The target is a surface antigen domain-containing protein from Devosiaceae, or possibly one domain of it.

Target sequence: MVVQPMVPTSAQTVQTARLTTSIANGFVDPAALSLMSAKDSTEANSAQFYALQFGRPGAPRQWAGDKGTTGSVSVGPYVRVNNLDCRDFTHTVKIGGTDYVRKGTACREQNGNWNVVQGAA

The binder is an antibody Fv, starting from: VH: QVQLQQPGAELVKPGASVKMSCKASGYTFTSDIITWVKQRPGQGLEWIGDILAILGKTNYNEKFKSKATLTVDTSSSTAYMQLRSLTSEDSAVYYCARENIWEILKGKEELYWGQGTSVTVSS VL: DIVLTQSPVSLAVSLGQRATISCRASESLDTDYASELYWYQQKPGQAPKLLIYRASKLASGIPARFSGSGSRTDFTLTIHPVEADDVATYYCQQKLSSPLTFGGGTKLEIK

In silico complex, binder last:
Amino acid sequence: MVVQPMVPTSAQTVQTARLTTSIANGFVDPAALSLMSAKDSTEANSAQFYALQFGRPGAPRQWAGDKGTTGSVSVGPYVRVNNLDCRDFTHTVKIGGTDYVRKGTACREQNGNWNVVQGAA
Amino acid sequence: QVQLQQPGAELVKPGASVKMSCKASGYTFTSDIITWVKQRPGQGLEWIGDILAILGKTNYNEKFKSKATLTVDTSSSTAYMQLRSLTSEDSAVYYCARENIWEILKGKEELYWGQGTSVTVSS
Amino acid sequence: DIVLTQSPVSLAVSLGQRATISCRASESLDTDYASELYWYQQKPGQAPKLLIYRASKLASGIPARFSGSGSRTDFTLTIHPVEADDVATYYCQQKLSSPLTFGGGTKLEIK
């Protein structure tokens, strides 16, 4: 039996397609990405996707990797822009006492893919 | 202020292609969506499609998928639409319009239109 | 494709009176957050101009005598009081689902 995400709308296809969203696509500061373990990246990917898909403003999604690496993803409200659902995000990764912050805007396409459409410098 | 510059008129032969521009002045594209709309003489508005400038991602009306190609050059803040295999049915005014995702998320719903390009397909 | 049906096709209204234009969608235009229905004014030889966004919100620089209402499938643009400058064709557009279709238009004239 194929297990599907619990959401029965187009989000079910989105959930399935994006369970492995790559943080290398602009969701995490590249400097932090180069220092993150495989476990750190898995946790960050899961947290980023969950925060974009289901997160609420004011309720950051926390994650913990190995060797003390941690992270936090916060999101702004959903806004529909044409047929896209968009929101701001901030992903902070803490490694060795240093914070690596990525701010941006992401939009969900009809096929369920989240893309960064504007990133912070 | 954002201004969109389109060429005023294009006279083209049946079967040819035309590529028209939509140039933004006053800023550089970021999270901009450029929309293209067709209007035949005396007719209503038809949505052709749009392009998200920073990603180059397009969204087409299926009716126009074989007719139009949308592209963008972010370095010059210019969007393009190419129409191919022109027939008399393609004679129309073509508008571009701009909105910005970041501005909309901040509550600033601004939509800027070009003046339109009149395409005439003549034998 | 979501079909938008505007009515009437044309109307004539005396200066200072109320104009009411309807847009009916073939399916609901509501999200959890808004109704994705937009109203435009177009004068001959000009590009369209945004009047109302998300069913009821007045666009920047548009006078308060323009208003929008409705949800789901039934939407209304109201102009009150009608002024001579309002002679134009009015279009609704849905931005919920691709293709982002327009209504057929409503011509407003002064009688």

The site consists mostly of strands, with V79, V81, C86, C107 and V117 offering nonpolar surface among polar residues such as R80, D85, E109 and Q118. Loops contribute Y78, N82 and N83. Target residues have no prefix, while H: and L: mark the binder's heavy and light chains, each numbered sequentially. All structures and outcomes here come from a prediction model, so real binding may differ. Each variant is built on and compared with the template, the best design so far.

What happens with H:I33K, in CDR-H1? The variant scores far below the template, and the model cannot place it on the target with confidence. The isoleucine only grazes V81 and N82. A lysine may put a charge where it is hard to hydrate, though no new contacts can be read to confirm this.

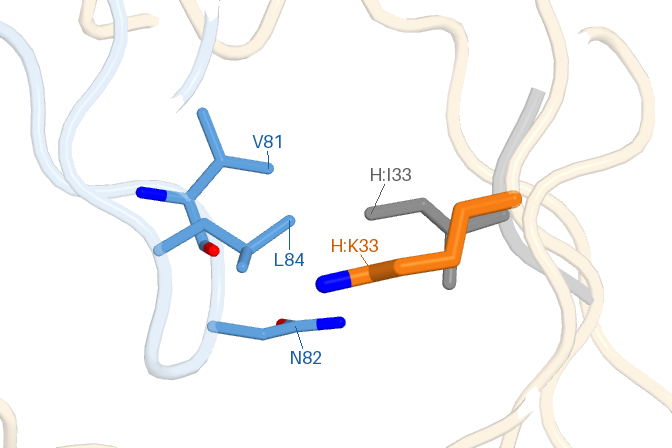
H:I33K is laid onto the template's pose near V81, N82 and L84, with the old side chain gray, the new one orange and target residues blue. These views use one predicted model apiece and draw its polar contacts as dashes; the text counts only contacts that most of the models share.

How do H:N59L, H:E99T and L:E36R fare together? They score below the template. In CDR-H2, H:L59 rests against N83 where asparagine made a hydrogen bond. In CDR-H3, H:T99 gives up the glutamate's bond to N82 and finds no lasting contact. In CDR-L1, L:R36 bonds to the backbone of R80, but sets one positive side chain beside another. H:I33 gains packing on V81, while three light-chain contacts disappear. No single edit can be blamed.

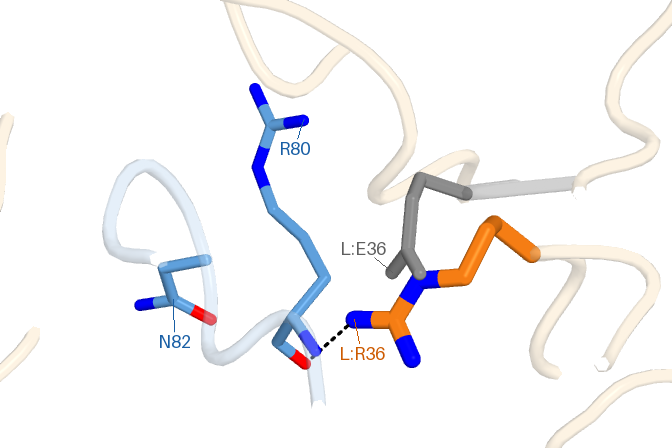
L:E36R is shown with R80 and N82.

What about H:S31V, H:L55F and L:Y33R? This variant lands far below the template, with no reliable placement. The edits remove a CDR-H1 hydroxyl that bonds to Q118, enlarge a CDR-H2 side chain lying against N115, and replace a CDR-L1 ring on Y78 with a positive charge near R80. Any of these could be responsible.

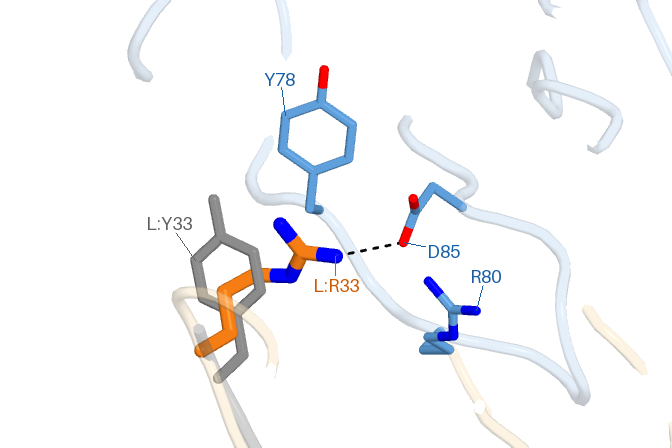
L:Y33R is shown with Y78, R80 and D85.

How does H:L105Y, in CDR-H3, compare? It scores below the template. Leucine packs against V79, C86 and R87. Tyrosine keeps these partners, reaches P77 and D88, and hydrogen-bonds to the backbone there. The added contacts do not explain the drop, although a rigid ring may fit less comfortably than an aliphatic chain.

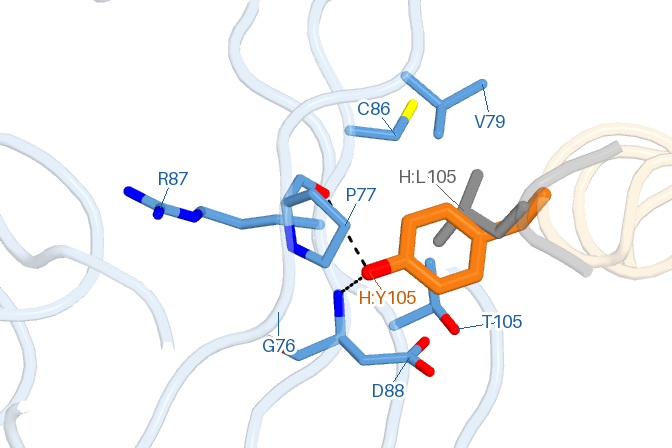
H:L105Y is shown with P77, V79, C86, R87 and D88.

What does L:S97Y do in CDR-L3? The result falls far below the template, and the binding pose becomes uncertain. The serine has no persistent contact to lose, so the ring perhaps crowds the interface or disturbs its own loop.

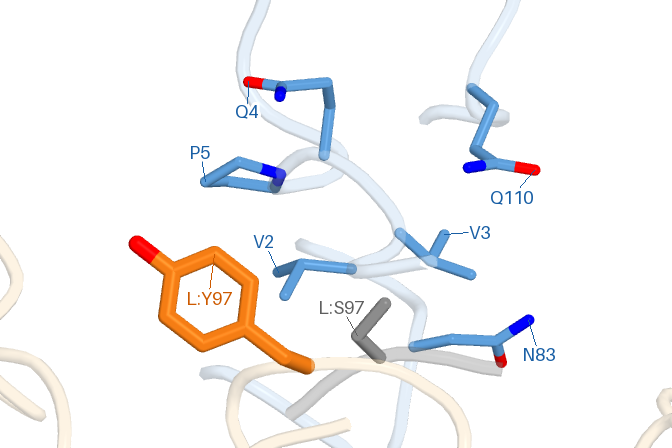
L:S97Y is shown with N83, Q110 and the target's V2 to P5.

And L:L100V, in the same loop? It scores far below the template and yields no trustworthy complex. Leucine packs against N82. The shorter valine, which branches closer to the backbone, may fail to fill that space or to support the loop.

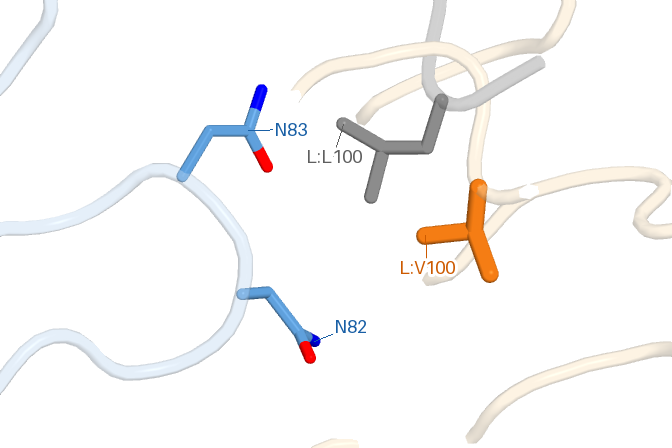
L:L100V is shown with N82 and N83.

What follows from H:W102L, in CDR-H3? The variant scores above the template and takes its place. Tryptophan lies against Q118, whereas leucine touches both Q118 and T105. A smaller side chain seems to settle more easily beside these polar residues.

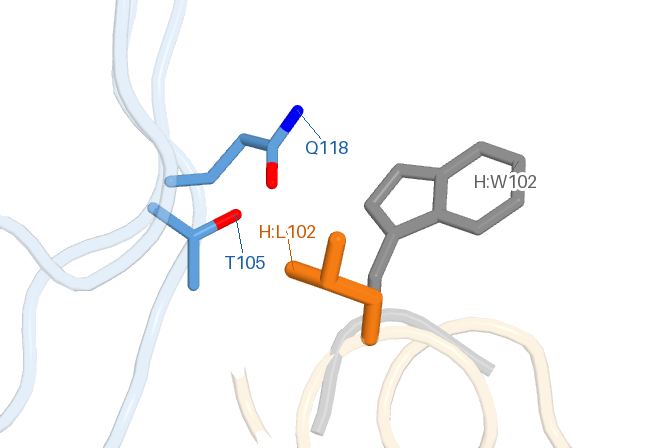
H:W102L is shown with T105 and Q118.

Where does L:K95S, in CDR-L3, lead? It ends up far below the template, without a dependable pose. Lysine both packs against N82 and hydrogen-bonds to it. Serine can still form hydrogen bonds but has little bulk, so it may leave a gap beside the target's loop.

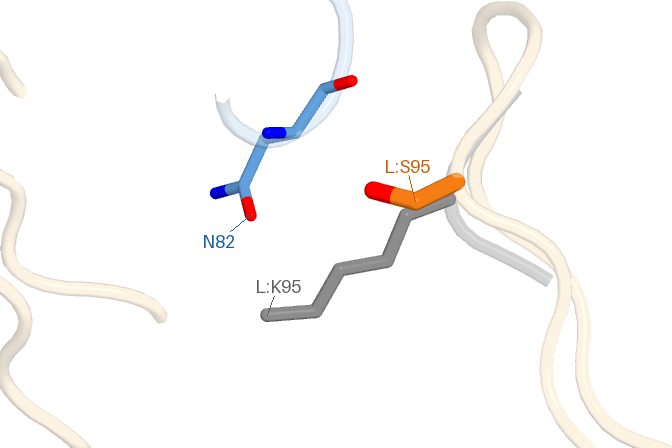
L:K95S is shown with N82.

How does H:E99M turn out? It scores above the template and is carried forward. The glutamate's hydrogen bond to N82 gives way to methionine packing on the same residue. Methionine plausibly keeps the reach, which threonine lacked, while avoiding the cost of burying a charge.

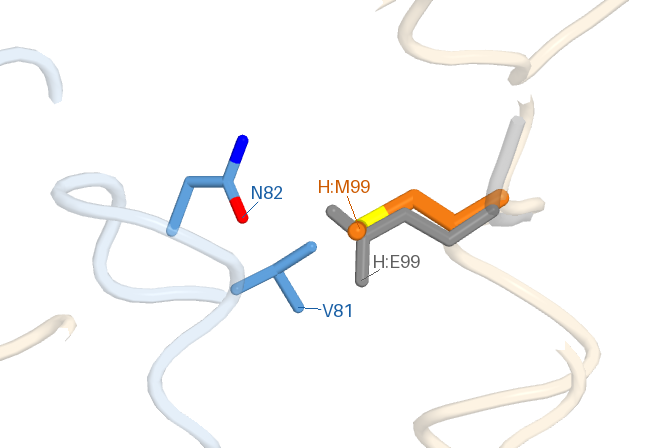
H:E99M is shown with V81 and N82.

What comes of combining H:K57D, H:L105M and L:E36D? The combination scores below the template. H:M105 keeps the leucine's partners and adds T105, and L:D36 forms a salt bridge with R80. In CDR-H2, however, H:K57 loses its salt bridge to E109 and its packing on N115, leaving aspartate near a like charge. That repulsion is a likely cost, but is not tested alone. Elsewhere, H:I54 and L:Y33 gain packing, while H:N59 lets go of N83 and H:I101 of C86.

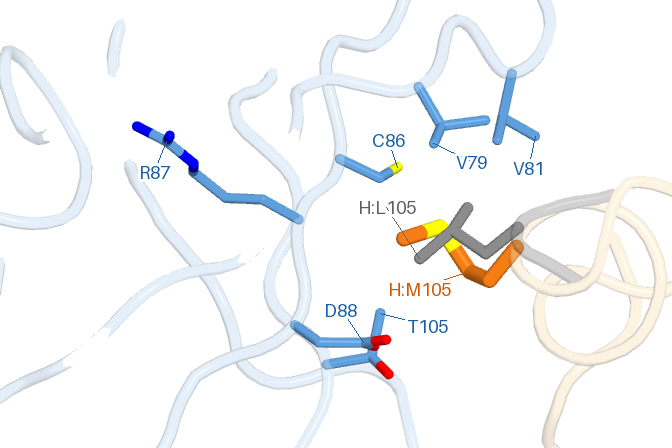
H:L105M is shown with V79, C86, R87 and T105.

What if H:L105M comes with L:E36A and L:K95L? This variant scores above the template and succeeds it, with all three edits retained. Methionine again adds T105, and L:A36 nearly withdraws from R80. L:L95 gives up the lysine's contacts with N82, and its backbone bonds to R80, suggesting that the position can do without a charge if it keeps some bulk. L:Y33 gains packing on V79 and R80, and H:I33 on N82, although the H:N59–N83, H:I101–C86 and L:L100–N82 contacts go. The gain belongs to the edits as a group.

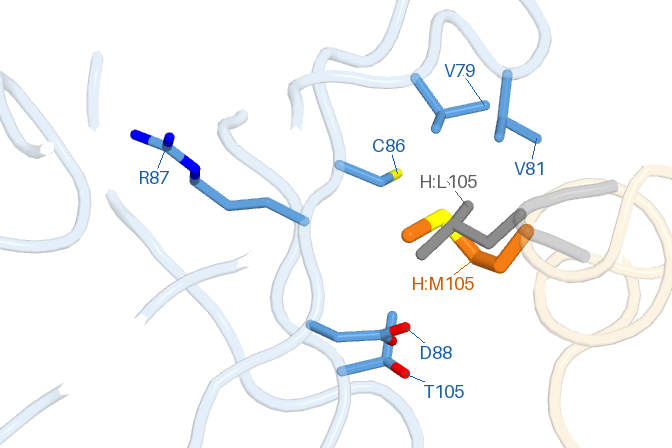
H:L105M is shown with V79, V81, C86, R87, D88 and T105.

What is the effect of L:L96Y, in CDR-L3? It scores about level with the template, which stays. Both residues bond to R80 through their own backbone, which probably explains why the side chain can change. Around them, contacts with N82, N83 and N115 shift with little net effect.

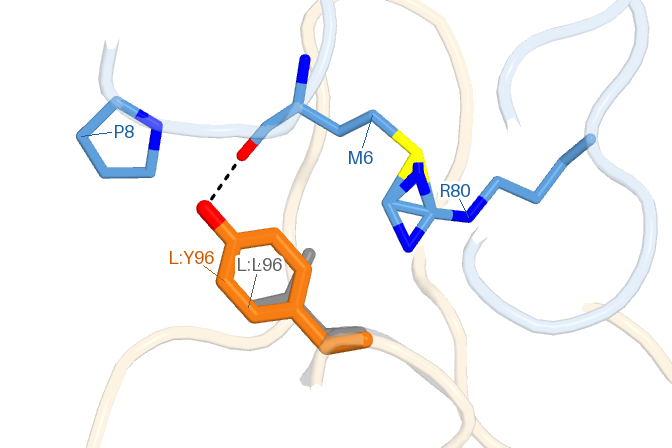
L:L96Y is shown with M6, P8 and R80.

How about L:Y33E? The variant scores below the template. By now the tyrosine lies across Y78, V79, R80 and D85, and hydrogen-bonds to D85. Glutamate only brushes Y78, and the bonds from H:D50 to N82 and from L:L95 to R80 also vanish. It probably lacks the ring's breadth, and may be repelled by D85.

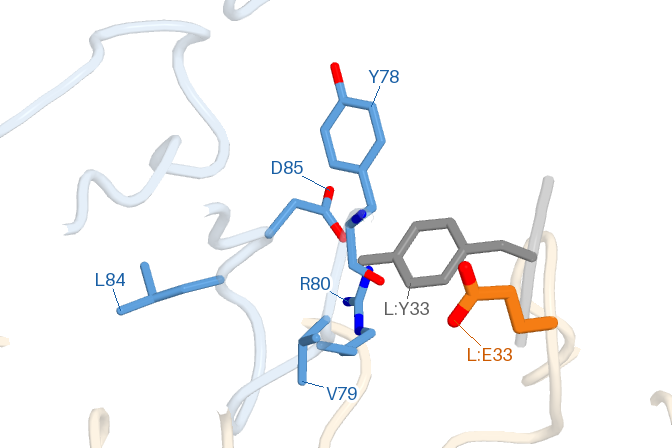
L:Y33E is shown with Y78, V79, R80 and D85.

What does the reversal L:A36E bring? It comes in below the template. Glutamate packs against R80 again, but forms no salt bridge. Meanwhile L:Y33 loses V79, H:L102 loses T105, and H:S31 loses its bond to the V117 backbone. This isolates a preference for alanine over glutamate, perhaps because it leaves room for the tyrosine to settle.

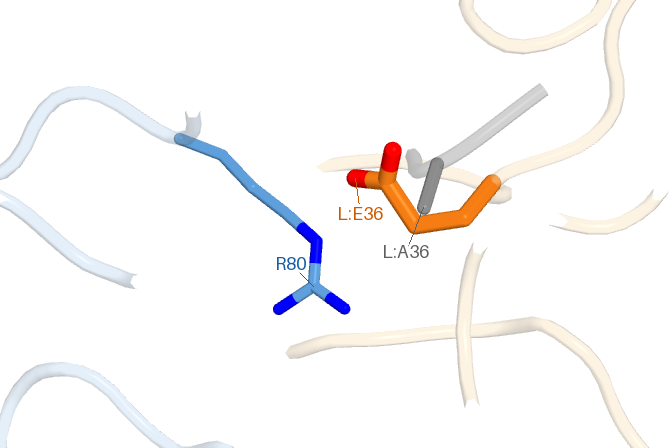
L:A36E is shown with R80.

Where does H:L102S land? It roughly ties with the template and is not kept. Serine exchanges the packing on T105 and Q118 for a hydrogen bond to Q118, and H:S31 loses its bond to V117. Since serine matches leucine, the earlier gain may owe more to removing tryptophan than to touching T105.

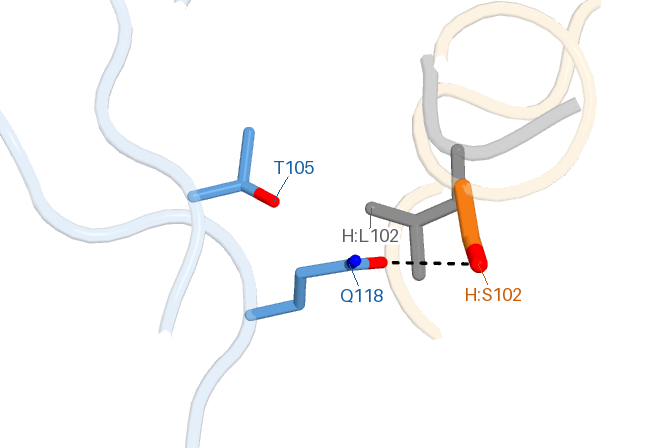
H:L102S is shown with T105 and Q118.

What happens with H:D50I, in CDR-H2? It scores about the same as the template, which remains in place. Aspartate hydrogen-bonds to N82, while isoleucine only skims N82 and N83. L:S97 gains a bond to Q110, and H:K57 loses packing on E109. The aspartate's bond appears dispensable, or else its loss is offset.

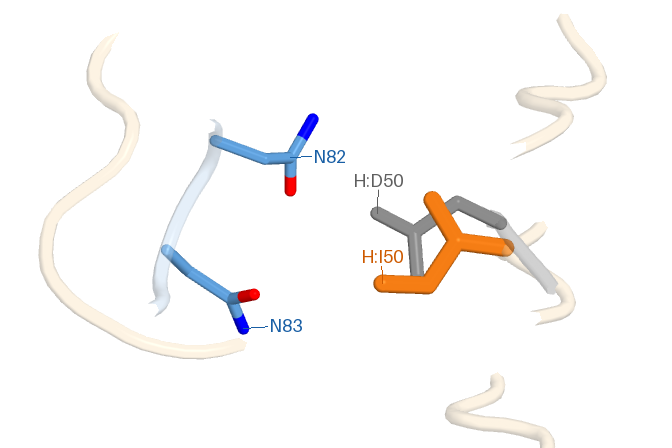
H:D50I is shown with N82 and N83.

The best design overall carries H:E99M, H:W102L, H:L105M, L:E36A and L:K95L. It scores far above the start, and its interface is predicted with confidence.

Final sequence: VH: QVQLQQPGAELVKPGASVKMSCKASGYTFTSDIITWVKQRPGQGLEWIGDILAILGKTNYNEKFKSKATLTVDTSSSTAYMQLRSLTSEDSAVYYCARMNILEIMKGKEELYWGQGTSVTVSS VL: DIVLTQSPVSLAVSLGQRATISCRASESLDTDYASALYWYQQKPGQAPKLLIYRASKLASGIPARFSGSGSRTDFTLTIHPVEADDVATYYCQQLLSSPLTFGGGTKLEIK

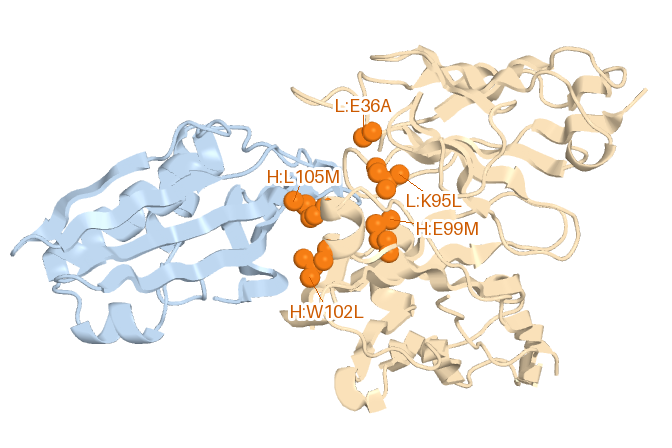
The final complex is shown with the target pale blue, the binder pale orange and the side chains that differ from the start as orange spheres.

The predictions favor a largely aliphatic CDR-H3 against this target: methionine at H:99 beside N82, and a flexible nonpolar chain at H:105 over V79, C86 and R87. Between them, H:I101 and H:I104, which no variant changes, cover V81, with H:I101 also reaching C107 and V117. Beside Q118, H:102 does well with leucine or serine. H:K57 supplies a positive partner for E109, though its value is not isolated.

On the light chain, the predictions favor tyrosine at L:33 across Y78 to R80 and D85, alanine at L:36, leucine at L:100, and some bulk at L:95. The backbones of L:95 and L:96 hold R80, and the side chains at L:96 and H:50 have some latitude.

The predictions argue against large rings at H:102, H:105 and L:97, lysine at H:33, glutamate at L:33, L:36 or H:99, serine at L:95 and valine at L:100. Overall, they favor side chains that fit the available space over those that simply add contacts or hydrogen bonds.